Scientist: Our target is a yippee-like protein from Brassicaceae: MGESKTLPKYFYLISKKFVGASGAAFMFSQAMNVVVGPKIGRKLLTGSYVVEDVMCSKCGEKLGWKYVETFNLKQRYKEGMFVIEKLKLTKKY

The starting design is an antibody Fv, numbered sequentially along each chain: VH: EVQLVESGGGLVQPGGSLRLSCAASGFTFSDYFIHWVRQSPGKGLEWVARIYPKFGTTRYADSVKGRFTISADTSKNTAYLQMNSLRAEDTAIYYCSRASVTTDLGFDYWGQGTLVTVSS VL: DIQMTQSPILLSASVGDRVTITCRASQDVEDQVAWYQQRTNGSPRLLIYSASNLYSGVPSRFSGSRSGTDFTLTISSLQPEDIADYYCQQIYTSRTTFGAGTKVEIK

Modelled complex:
């Protein structure tokens, strides 16, 4: 079982206006103690993207996704950002 | 009114380093992507790197990844390109340019360029 | 990376001629193509964005169009000041790429 220093941590909340599989989701510019899955094409409400699933590095629980590639200038700021489902946050922000 | 001014180019030997600067004025620096694009004889324009200064996020061309680092100092409205392990094929005029994060206008302002020559 | 194949490499025309430059993208890039002019000893200057929109301050003799992955820059009546190199660019991906350029000269 993970100690508190090994739990996912998220930094620099950018937006609370995202939606994930379990409902509301928050965007952060940094995440620690996470691992990412393979690059996958995904169609979201705002367009198509390449993303990586984001999981807890200790237990493997899926937390959200990381934007890898966007396909227009309006969405480009998202590249490198982490979207974490609100229900998966453990008061780390 | 919008200006981008590059500096720091020069002659350097292979394997050497240079740091380029892109001083910006006339716009809200942190709200734009800042790009480096280089131009060499016979190869035309080649994108090198970008930064979004507000969040510090970066992307690089494969030809420079691991050797070049783009950065920004928002208090000075300046972007930098640290170039290490320079090679002859890095010889080019280096431009900085901006792109809006909220529109699809392309690269609407470019600096005058600074020449980097990598030669023995 | 997405290749932008630009043609012709060199275009000689007379003042008043209609000039057409083309770029083909190696995959679908939607309308995310821009066109630039670069005069001798100058920096690139944005002419067209989003395939067909004229940038502010650019003469109306310049126009752009898209058919699938084929993109065209047209100068309806070539002027002496239009002597320059012209480049297309895809901005569909972050690893943006340019065409090899077209030199336009007056014969």
């Amino acid at each position: 079982m993970g100690e508190s220093k090994t739990l996912p941590k998220y930094f620099y909340l950018i937006s609370k206006k995202f939606v994930g599989a379990s409902g509301a989701a928050f965007m952060f510019s940094q995440a620690m103690n996470v691992v990412v899955g393979p690059k996958i094409g995904r169609k979201l409400l705002t367009g198509s993207y390449v993303v990586e699933d984001v999981m807890c590095s200790k237990c493997g629980e899926k937390l959200g996704w990381k934007y890898v590639e966007t396909f227009n200038l309006k969405q480009r700021y998202k590249e490198g950002m982490f979207v974490i489902e609100k229900l998966k946050l453990t008061k780390k922000y | 009114e919008v200006q981008l001014v590059e500096s720091g180019g020069g002659l350097v030997q292979p394997g050497g380093s240079l740091r380029l600067s892109c001083a910006a004025s006339g716009f809200t620096f942190s709200d734009y992507f800042i790009h480096w694009v280089r131009q060499s004889p016979g190869k035309g324009l080649e994108w090198v790197a970008r930064i979004y200064p507000k969040f510090g996020t970066t992307r690089y061309a494969d030809s420079v990844k691991g050797r070049f680092t783009i950065s920004a100092d928002t208090s000075k409205n300046t972007a930098y390109l640290q170039m290490n392990s320079l090679r002859a094929e890095d010889t080019a005029i280096y431009y900085c340019s901006r792109a809006s994060v909220t529109t699809d206008l392309g690269f609407d302002y470019w600096g005058q360029g600074t020449l980097v020559t990598v030669s023995s | 990376d997405i290749q932008m194949t630009q043609s012709p490499i060199l275009l000689s025309a007379s003042v008043g001629d209609r000039v057409t430059i083309t770029c083909r993208a190696s995959q679908d890039v939607e309308d995310q193509v821009a066109w630039y002019q670069q005069r001798t000893n100058g920096s690139p200057r944005l002419l067209i964005y989003s395939a067909s929109n004229l940038y502010s301050g650019v003469p109306s003799r310049f126009s752009g169009s898209r058919s699938g992955t084929d993109f065209t820059l047209t100068i309806s009546s070539l002027q002496p000041e239009d002597i320059a190199d012209y480049y297309c660019q895809q901005i569909y991906t972050s690893r943006t790429t340019f065409g090899a350029g077209t030199k336009v000269e007056i014969k």

How does it sit?

Colleague: VH F33 rests against the target's helical R76 and Y77, with VH Y52 also on Y77 and VH F55 on I14 and M81. VH R50 forms a salt bridge with target E79, and VH R59 with E69 and E79. VL residues 91 to 94, in CDR-L3, meet target F71 and L73 and hydrogen-bond to E69, R76 and E79. All structures and binding effects here come from computation, not measurement.

Scientist: Would F to W at VH position 33 likely compromise the hold on the target?

Colleague: Yes, the predicted hold loosens. F33, in CDR-H1, lies against target R76 and Y77, while the mutant has no reliable placement. The larger ring may not fit.

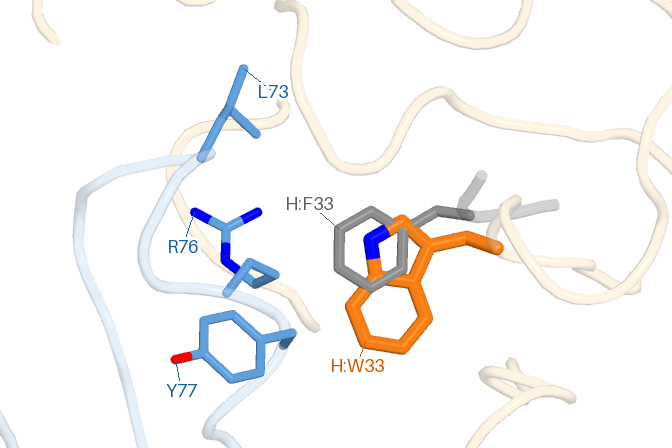
VH F to W at position 33, with the old side chain gray, the new one orange, and target L73, R76 and Y77 blue. Throughout, dashed lines are the polar contacts of just the one model drawn; the description keeps to bonds found in a majority of the models.

Scientist: Could I to G at VL position 91, with S to D at VL position 94, give a tighter hold?

Colleague: No, a looser one is predicted. I91 touches target L73, and S94 hydrogen-bonds to E69, R76 and E79. Glycine removes a hydrophobic side chain and aspartate brings negative charge near glutamates. Either could matter, but the mutant's pose is uncertain.

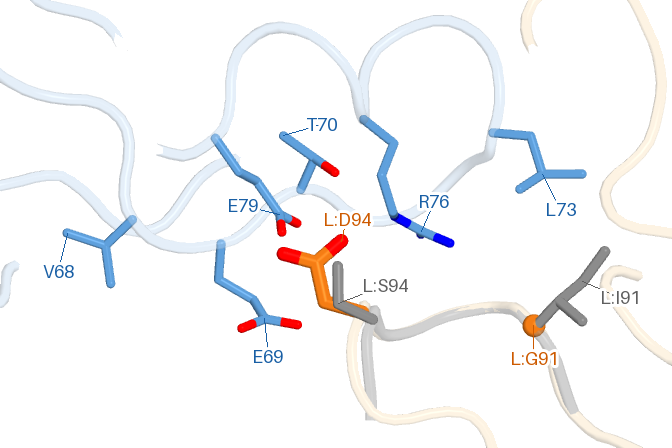
VL I to G at position 91 and S to D at position 94, laid onto the earlier pose near target E69, L73, R76 and E79.

Scientist: In what direction, if any, would F to Y at VH position 33 move binding?

Colleague: Downward, by prediction, and without a dependable pose. Tyrosine adds only a hydroxyl, so the spot beside target R76 and Y77 may have little tolerance for extra length or polarity.

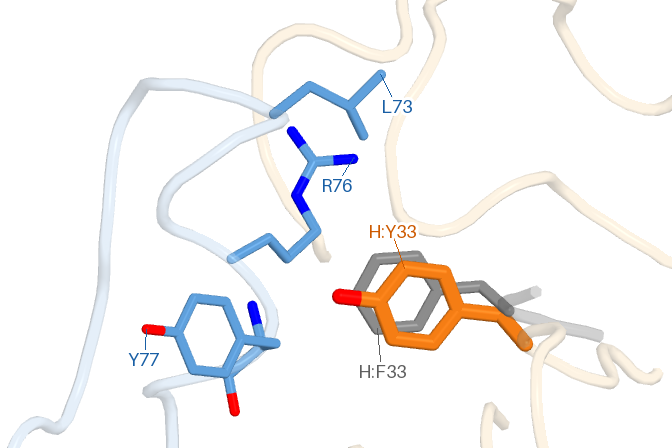
VH F to Y at position 33, with target L73, R76 and Y77.

Scientist: What happens if we go with D to T at VH position 104?

Colleague: Predicted binding gets weaker. D104, in CDR-H3, only grazes target N72, L73 and K74, and the mutant cannot be placed with confidence. Perhaps the negative charge helps near K74.

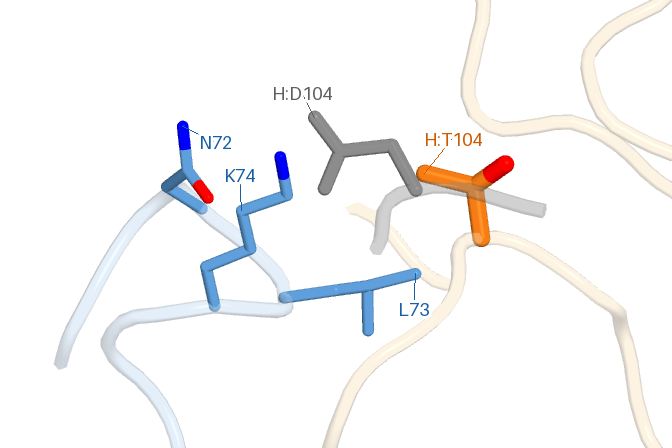
VH D to T at position 104, with target N72, L73 and K74.

Scientist: What does T to K at VH position 102 do to the strength of the complex?

Colleague: It strengthens it in the model, so this becomes the working design. The contacts don't explain why: either CDR-H3 residue merely brushes target K74, and VL S94 loses its backbone hydrogen bond to target E69.

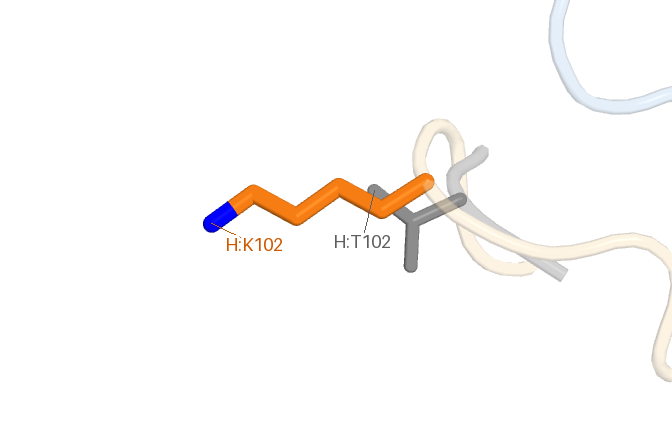
VH T to K at position 102, with no target residue close enough to draw.

Scientist: Is binding gained or reduced with D to L at VH position 104 plus T to F at VL position 93?

Colleague: Greatly reduced, the prediction says. In the working design, D104 hydrogen-bonds to the backbone of target L73 and K74, which a leucine side chain cannot do. T93 touches target F71, where phenylalanine might crowd. With no trustworthy pose, the two effects can't be separated.

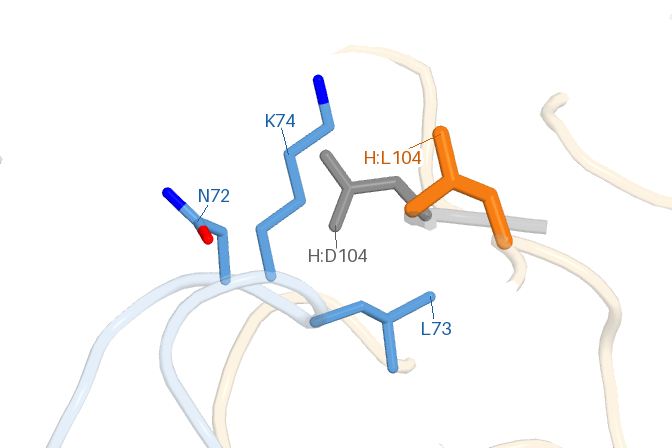
VH D to L at position 104, with target N72, L73 and K74.

Scientist: Would T to K at VH position 57 likely compromise the hold?

Colleague: Unlikely; the predicted hold tightens greatly, and we carry it forward. T57, in CDR-H2, hardly reaches target E79 and M81. Lysine hydrogen-bonds to the backbone of target S29 and G80 and lies along S29 and M81, probably because its long chain delivers an amine to carbonyls beyond threonine's reach. VH Y52 also gains contact with M81, and VH F55 with S29. VL Q32 picks up a hydrogen bond to the target L73 backbone, while VH D104 loses its bonds to L73 and K74.

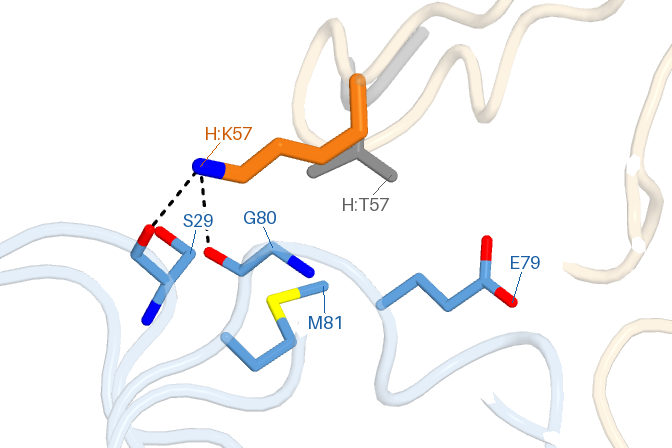
VH T to K at position 57, with target S29, E79, G80 and M81.

Scientist: Could F to P at VH position 33 give a tighter hold?

Colleague: No, a much looser one is expected. Proline keeps no lasting contact with target R76, Y77 or anything else on the target. VH R50 leaves R76 and VH Y52 leaves M81, and new contacts to R76 and Y77 from other residues evidently don't compensate.

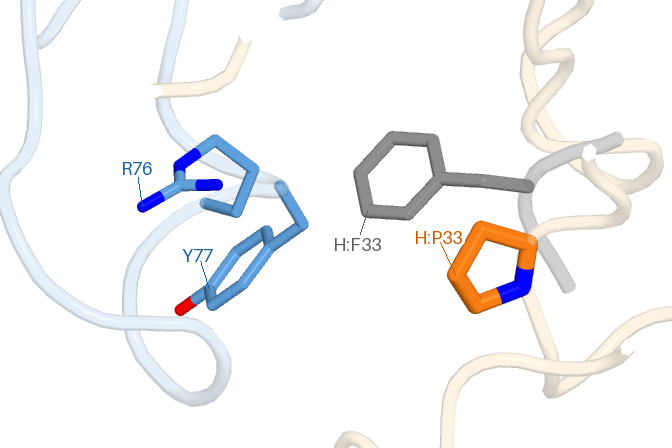
VH F to P at position 33, with target R76 and Y77.

Scientist: Which way would S to D at VL position 94, alone, move binding?

Colleague: Sharply downward in the model, with no convincing pose. S94 hydrogen-bonds to target E79, and an aspartate would probably repel that glutamate instead. So this mutation is unfavorable even with VL I91 intact.

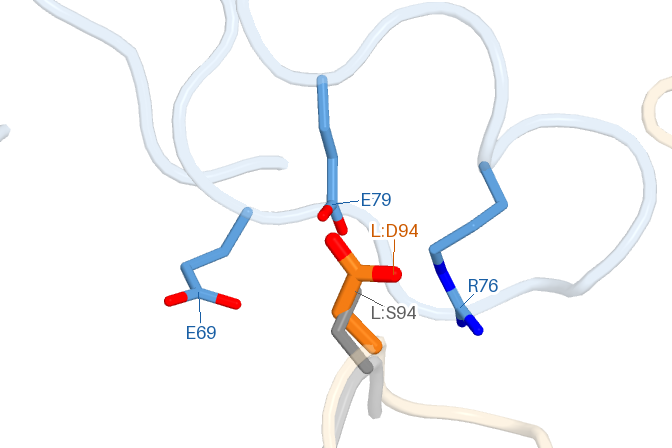
VL S to D at position 94, laid onto the earlier pose near target E69, R76 and E79.

Scientist: What happens with F to T at VH position 33?

Colleague: Predicted binding gets much weaker, and the placement becomes uncertain. Small, polar threonine presumably cannot cover target R76 and Y77 as the ring does.

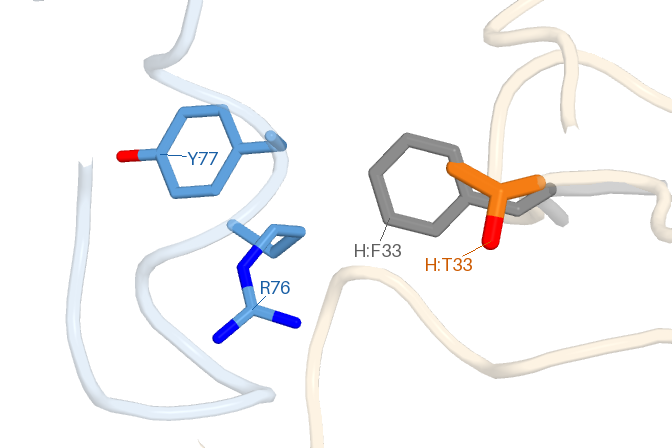
VH F to T at position 33, laid onto the earlier pose near target R76 and Y77.

Scientist: What does F to I at VH position 33 do to the complex?

Colleague: It weakens it, as modelled. Isoleucine keeps contact with target R76 but loses Y77. VH V101 now touches Y77, while VH R50 comes away from R76. Hydrophobicity alone seems insufficient; the flat ring probably matters.

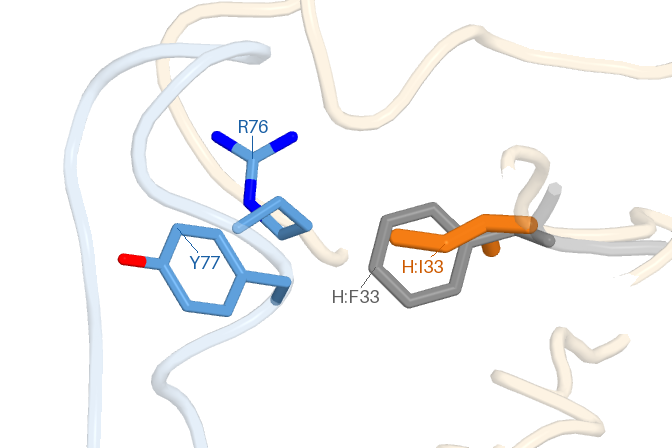
VH F to I at position 33, with target R76 and Y77.

Scientist: Is binding gained or reduced with F to L at VH position 55?

Colleague: Reduced, by prediction. F55 spans target Y12, I14, S29 and M81. Leucine misses Y12 while keeping the others, and VH Y52 loses target Y77. The larger aromatic side chain seems to cover this patch better.

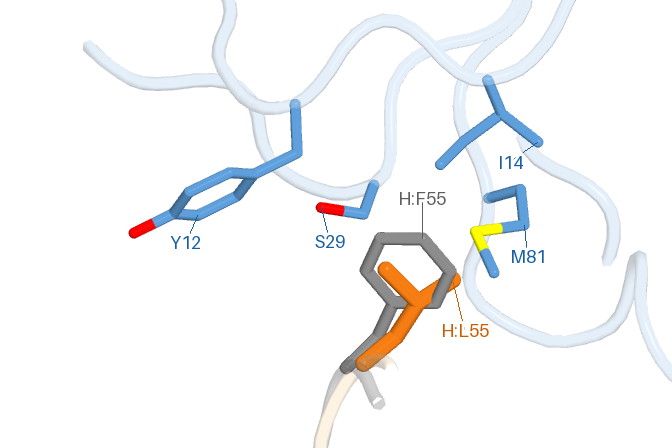
VH F to L at position 55, with target Y12, I14, S29 and M81.

Scientist: Would G to P at VH position 106, with T to V at VL position 93, likely compromise the hold?

Colleague: Unlikely; it is predicted to tighten, and both mutations join the working design. Position 106 only skims target L73 before and after, position 93 stays against target F71, and VL I91 loses its contact with L73. Proline might stiffen CDR-H3, and valine might suit the aromatic neighbor, but the contacts don't settle it and neither mutation is tested alone.

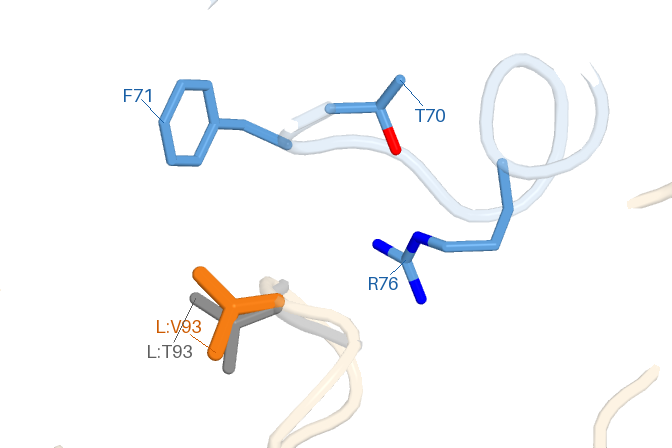
VL T to V at position 93, with target T70, F71 and R76.

Scientist: Could K to N at VH position 102 give a tighter hold?

Colleague: No, the predicted hold stays similar, so lysine remains. K102 now touches target Y77, and asparagine does too, though VL S94 loses a hydrogen bond to target R76. Positive charge at 102 therefore seems unnecessary.

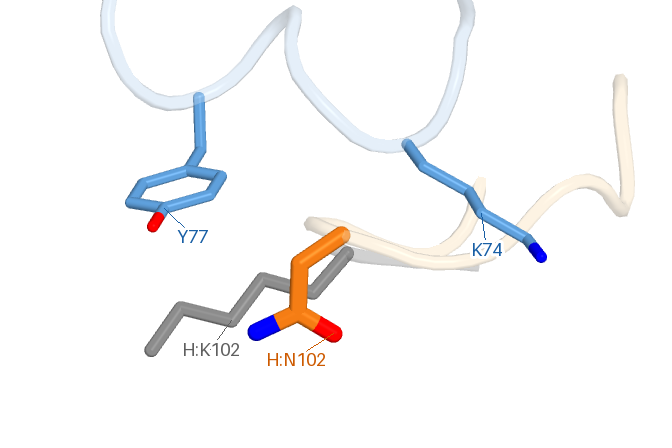
VH K to N at position 102, with target K74 and Y77.

Scientist: In what direction would Y to I at VH position 52, with P to S at VH position 106, move binding?

Colleague: Far downward, by prediction, leaving no credible pose. Y52 lies against target Y77 and M81, while P106 scarcely meets L73. Losing the ring is a plausible cause, but a more flexible CDR-H3 could contribute.

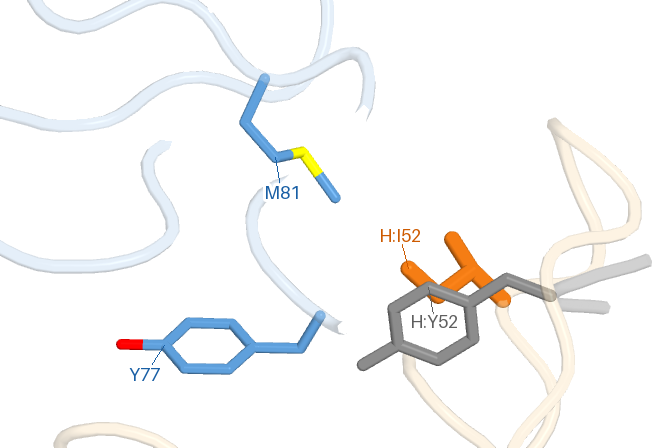
VH Y to I at position 52, with target Y77 and M81.

Scientist: What happens if we go with Y to K at VH position 52?

Colleague: Predicted binding gets much weaker, again without a settled pose. A flexible, charged side chain is probably a poor substitute for a ring against target Y77 and M81.

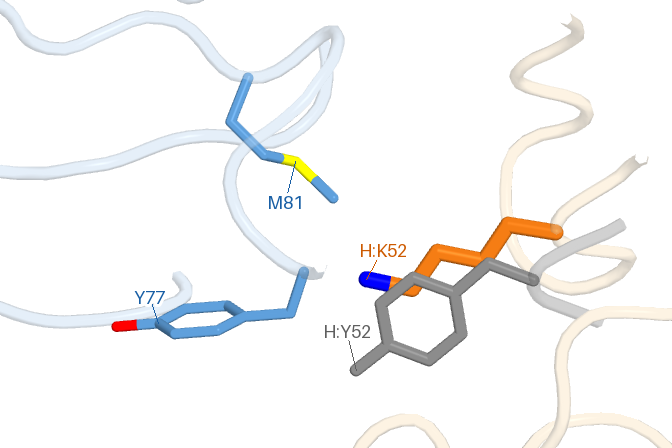
VH Y to K at position 52, with target Y77 and M81.

Scientist: Which design is best overall?

Colleague: The one with T to K at VH positions 57 and 102, G to P at VH position 106, and T to V at VL position 93. It has a confidently modelled interface and is predicted to bind far better than the start: VH: EVQLVESGGGLVQPGGSLRLSCAASGFTFSDYFIHWVRQSPGKGLEWVARIYPKFGKTRYADSVKGRFTISADTSKNTAYLQMNSLRAEDTAIYYCSRASVKTDLPFDYWGQGTLVTVSS VL: DIQMTQSPILLSASVGDRVTITCRASQDVEDQVAWYQQRTNGSPRLLIYSASNLYSGVPSRFSGSRSGTDFTLTISSLQPEDIADYYCQQIYVSRTTFGAGTKVEIK

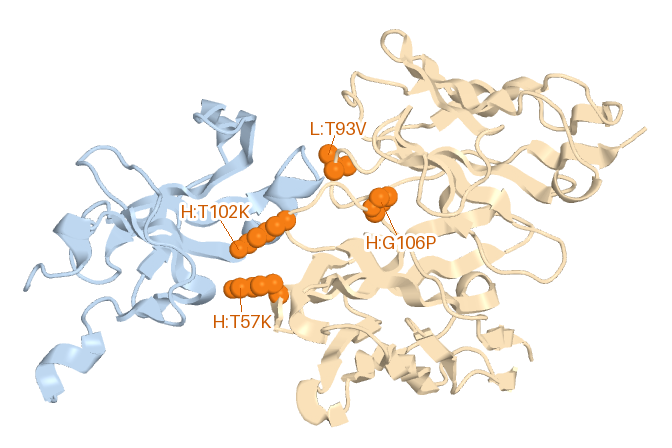
The final complex, with the target pale blue, the binder pale orange, and side chains that differ from the start as orange spheres.

Scientist: So what does this target want from a binder?

Colleague: The predictions favor aromatic rings over target R76, Y77, M81 and Y12: phenylalanine at VH 33 and 55, and tyrosine at VH 52. They favor lysine at VH 57, reaching the backbone of target S29 and G80, and a small neutral hydrogen-bonding residue at VL 94. VH R50 and R59 pair with the target's glutamates, and VL Y92 covers target F71, though these three are never varied. Aspartate is preferred at VH 104, lysine or asparagine serves at VH 102, and VH P106 and VL V93 are supported only as a pair. The predictions argue against enlarging or removing the ring at VH 33, giving up the rings at VH 52 and 55, or placing negative charge at VL 94 beside target E79.